Tuning a nanobody against the beta-barrel protein YwiB

This site on YwiB, a beta-barrel protein from Clostridia, poses a mixed chemical problem. Its strands present methionine, isoleucine, leucine and tyrosine, while the surrounding loops offer acidic side chains and exposed backbone. A binder has to cover the greasy parts without leaving polar groups cut off from water and short of partners.

Target sequence: MGKKAIINVKSSISGDEEDLIEVVTPGKFYKTEEGFKVEYDETKISGMEDTHTIMIIREKSFDLIRIGSTETTMEFKKNHESISLYKTPYGVMEICINTKKLEINMTDDGGTISTFYNLHIEGQQPLKTKLIVDIKAD

Starting nanobody: QVQLVESGGGLVQAGGSLRLSCAASGSVRSIVEMGWYRQAPGKQRDFLAVILVNGITNYADSVKGRFTISRDNAKNTAYLQMNSLKVEDTAVYYCAAKTILRSSVEYWGQGTQVTVSS

All structures and effects on binding here are a prediction model's best guesses, and none has been measured. Numbering runs sequentially along each chain, not by an antibody scheme. Residues belong to the binder unless marked as the target's. Each candidate is built on the current lead, initially the starting nanobody, and compared with it.

1. What happens to predicted binding with V53S, in CDR2, is that it goes up. Valine rests against target M93 and Q124. Serine gives up the methionine contact but hydrogen-bonds to the backbone of target E122, and I31 and N58 gain bonds to the target backbone too. A small polar group seems to suit this loop edge. V53S is carried forward.

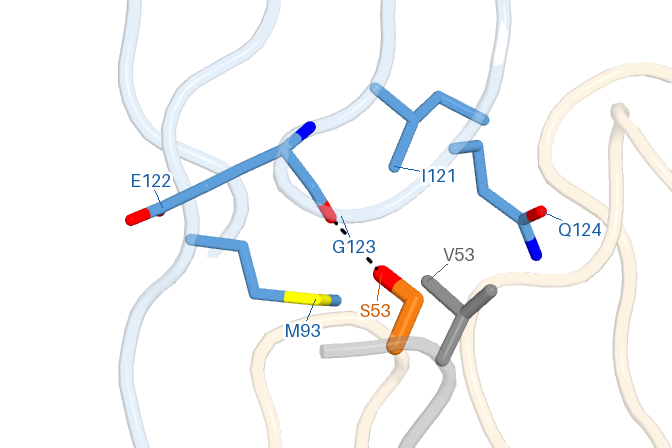
V53S, with the old side chain in gray, the new one in orange, and target residues including M93, E122 and Q124 in blue. Only one of the repeated predictions is pictured each time, with dashes for its possible hydrogen bonds; the text counts only contacts that most of the models share.

2. There is reason to expect that S30H, in CDR1, weakens binding. Serine only grazes the target, whereas histidine bonds to target S11 and meets target I13 and I21. However, R29, N58 and N73 each lose a contact, suggesting that making room for the ring costs more than it returns.

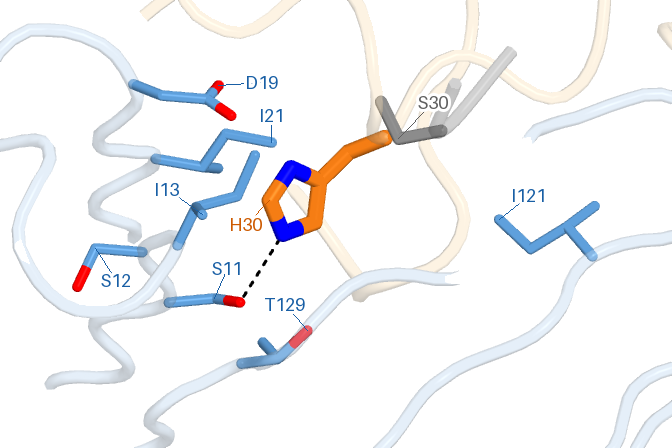
S30H beside target S11, I13 and I21.

3. With L52D in CDR2, the binder is predicted to fall far below the current lead. Leucine lies against target Y90, G91 and M93, while the aspartate variant cannot be placed reliably. Burying a charge on this nonpolar patch is the likely problem.

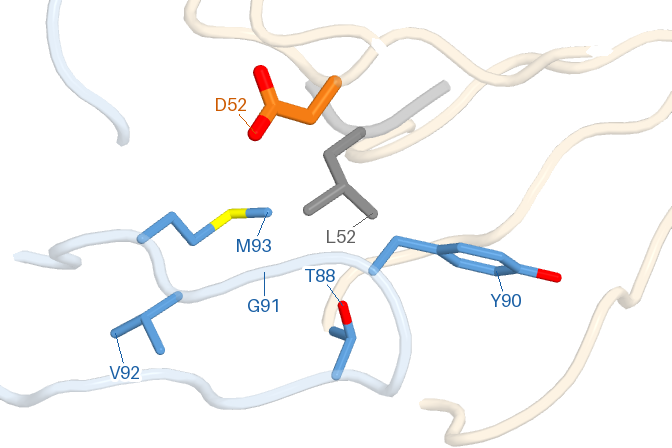
L52D with target Y90, G91 and M93.

4. Modelled binding goes down with N54V, in CDR2. Valine still touches target M93 and E122, but cannot make asparagine's hydrogen bond to the backbone of target V92. That loss probably contributes, along with contacts dropped by R29 and N73.

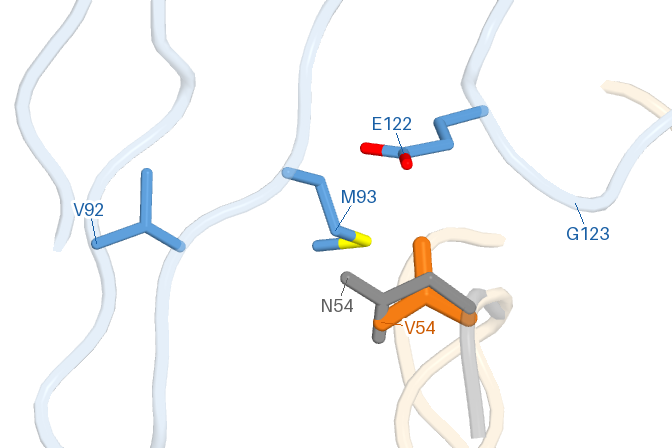
N54V near target V92, M93 and E122.

5. Expect Y107L, in CDR3, to make binding weaker. Tyrosine only brushes target I21, and leucine has no consistent partner, so direct contacts explain little. Q1 and R29 lose interactions, which hints at an indirect effect on how the binder sits.

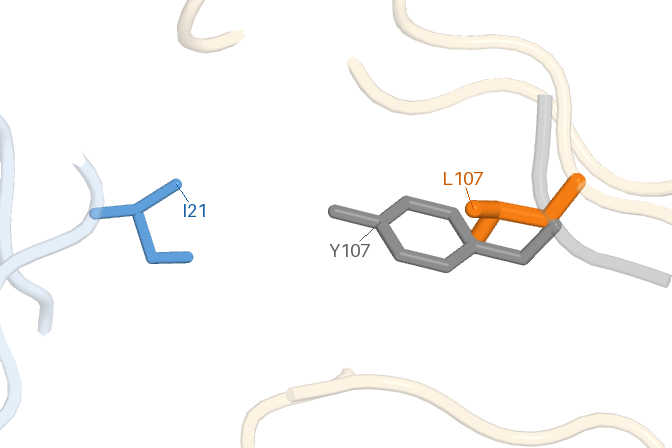
Y107L and target I21.

6. With S104Y in CDR3, the binder roughly matches the current lead in the prediction. Serine touches and hydrogen-bonds to target E42, while tyrosine keeps only the contact. The ring's extra surface may offset the missing bond. S104 stays.

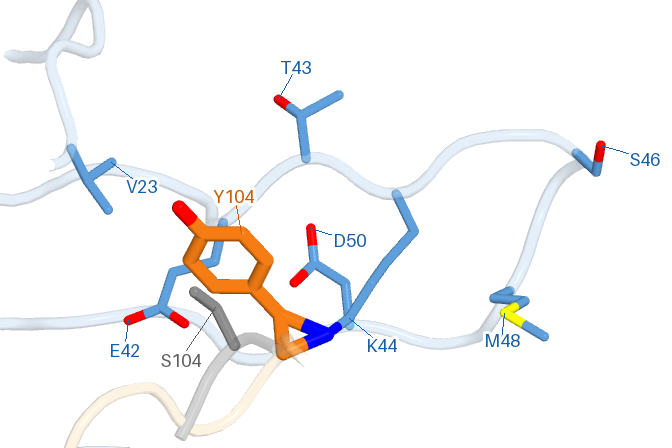
S104Y among target E42, S46 and M48.

7. Predicted binding stays about where it is with I100W, in CDR3. Isoleucine sits among target Y86, I95, L119 and I121, and tryptophan also reaches target M74. Elsewhere, S104 gains a contact and R29 loses a hydrogen bond. This hydrophobic pocket apparently accepts a large ring without net benefit, and the mutation is not kept.

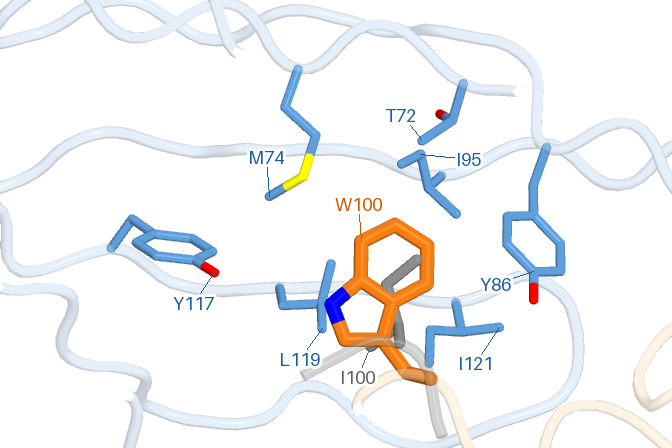
I100W with target M74, Y86, I95, L119 and I121.

8. The pair N54T and I100V is expected to weaken binding. Threonine loses the bond to the backbone of target V92, and the shorter valine no longer reaches target I95. Either loss could be responsible, and a new bond from R102 to target S11 seems not to compensate.

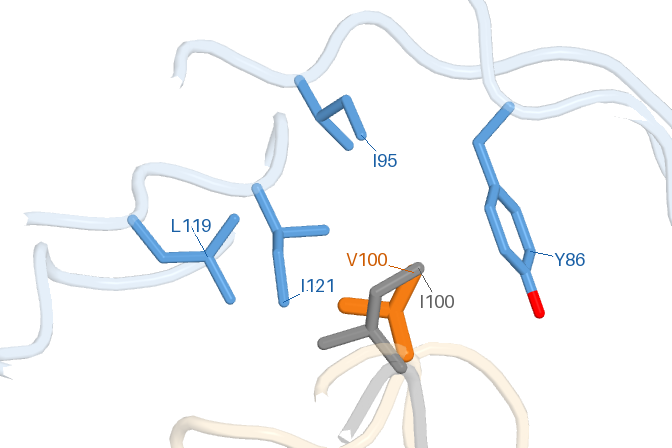
I100V beside target Y86, I95, L119 and I121.

9. With N58S in CDR2 and I100F in CDR3, the binder is predicted to outperform the current lead. Serine gives up the bond to the backbone of target Y90. Phenylalanine keeps isoleucine's partners and adds target M74, while R102 and S104 gain contacts with target G47 and E49, respectively. Better pocket filling is plausible, but tryptophan reaches the same residues without a gain, and neither mutation is tested alone. Both are carried forward.

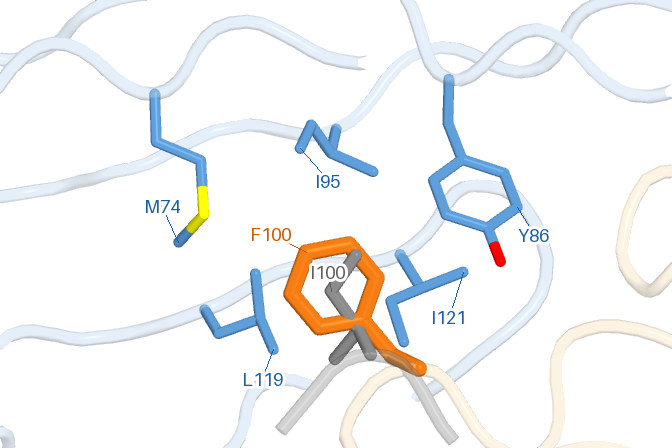
I100F among target M74, Y86, I95, L119 and I121.

10. What happens to computed binding with R102D and S103R, both in CDR3, is that it drops. Position 102 trades target I21 and G47 for target S11, R66 and L131. Position 103 abandons hydrogen bonds to target G47 and T70 for target S11 and I21, and S104 loses target E49. CDR3 appears to exchange its hold on the target loop for a poorer arrangement.

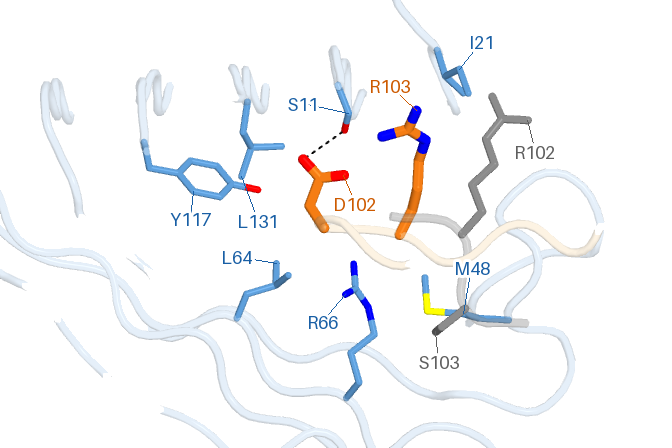
R102D and S103R near target S11, I21, R66 and L131, with the old binder laid onto the new pose.

11. There is reason to expect that F100H makes binding much weaker. Phenylalanine contacts five largely nonpolar target side chains, whereas the histidine variant yields no trustworthy complex. A ring alone seems insufficient, presumably because histidine's nitrogens are costly to bury here.

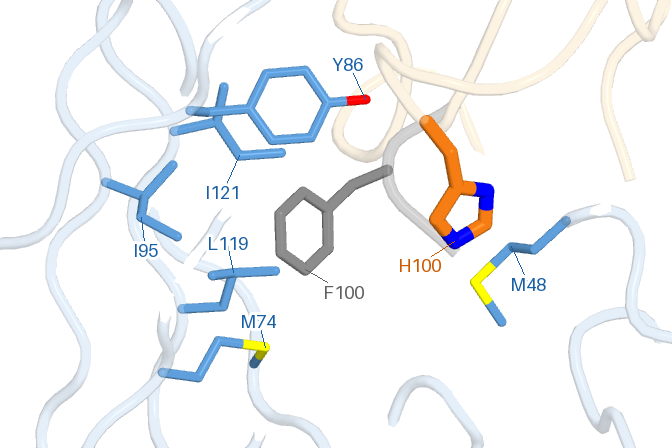
F100H near target M74, Y86 and L119, with the variant laid onto the earlier design's pose.

12. With V32T in CDR1, the modelled binder beats the current lead. Threonine has nearly valine's shape and touches the same target residues, Y86, M93 and I121, so local contacts do not explain the gain. A subtle reseating may: F100 picks up target I13 and L101 picks up target M74, although R102 loses target G47. V32T is carried forward.

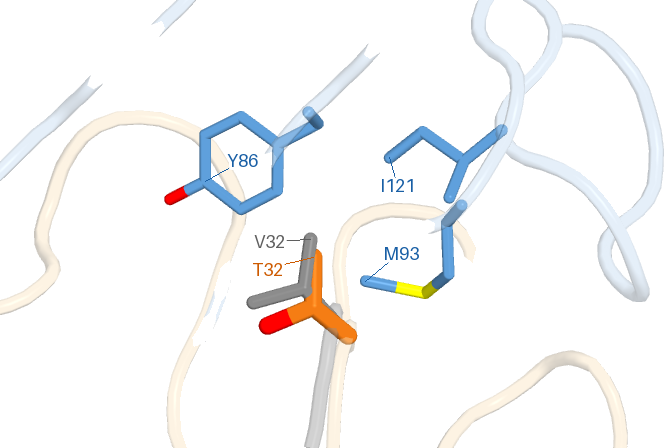
V32T against target Y86, M93 and I121.

13. Predicted binding goes down with S30F and R102Q. Unlike serine, phenylalanine spreads across target S12, I13, D19, I21 and L127. Position 102 leaves target I21 for a group including target L64, M74 and Y117. But the binder shifts, and V28 and R29 lose their hold on target Q124 to P126. The new contacts seem not to repay that disruption.

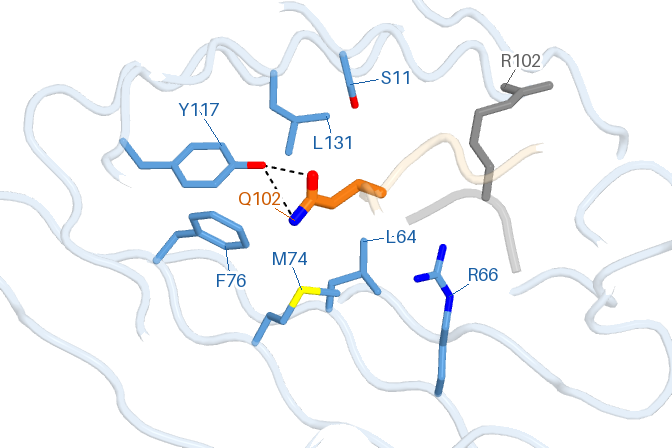
R102Q near target L64, R66, M74 and Y117, with the old binder laid onto the new pose.

14. Expect N54H together with S104P to make binding far weaker. Histidine retains the bond to the backbone of target V92, but loses the one asparagine now makes to target E122. S104 by this stage bonds to the backbone of target G47 and E49. Proline, lacking both a hydroxyl and an amide hydrogen, merely leans on target S46 to M48. V28 and R29 also lose contacts, and the blame cannot be divided between the mutations.

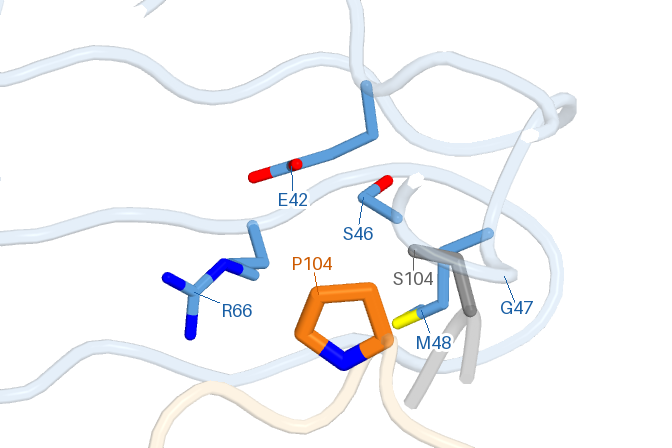
S104P beside target S46, G47 and M48, with the old binder laid onto the new pose.

15. With S58P and S104D in place, the binder is predicted to underperform the current lead. Proline keeps serine's contact with target Y90, and Y37 gains a bond there. Aspartate, however, loses target G47 and E49 and only skims target T51, perhaps repelled by nearby target acids. V28 and R29 again lose contacts. Neither mutation is kept.

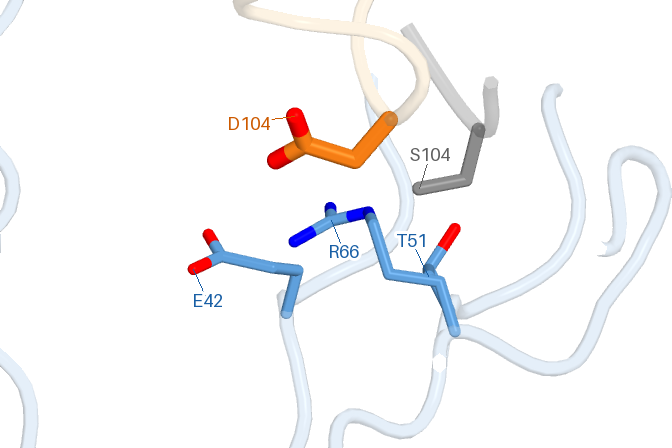
S104D near target E42, T51 and R66, with the old binder laid onto the new pose.

The best design is candidate 12, which carries V32T, V53S, N58S and I100F and is predicted to bind far better than the starting nanobody.

Final sequence: QVQLVESGGGLVQAGGSLRLSCAASGSVRSITEMGWYRQAPGKQRDFLAVILSNGITSYADSVKGRFTISRDNAKNTAYLQMNSLKVEDTAVYYCAAKTFLRSSVEYWGQGTQVTVSS

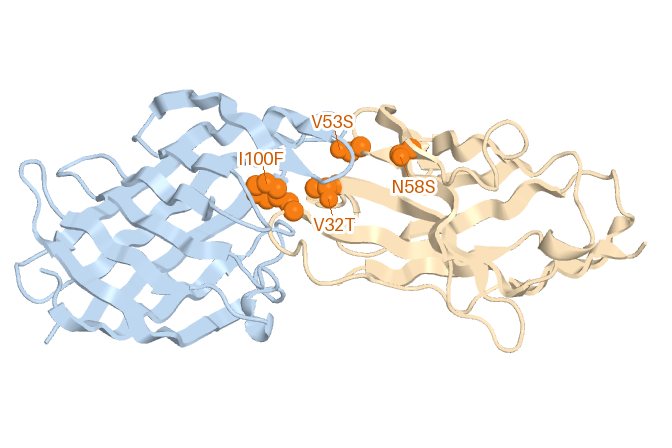
The final complex, with the target in pale blue, the binder in pale orange and the mutated side chains as orange spheres.

The predictions favor a hydrophobic center with a rim of hydrogen bonds to the target backbone. In the center, L52 covers target Y90, G91 and M93, while F100 occupies the pocket around target M74, Y86, I95, L119 and I121, flanked by L101 and a threonine at 32. Positions 52 and 100 do best with nonpolar side chains, though extra bulk at 100 is not automatically an advantage.

At the rim, the favored residues are small, neutral and polar: serine at 53 and asparagine at 54 for the backbone of target E122 and V92, and serines at 103 and 104 for target G47 and E49. The case for those last two rests on paired mutations, and tyrosine at 104 is tolerated in an earlier lead. The predictions argue against aspartate at 52, histidine at 100, valine at 54, leucine at 107 and probably large rings at 30. They also advise caution about any added contact that comes at the price of CDR1's hold on target Q124 to P126.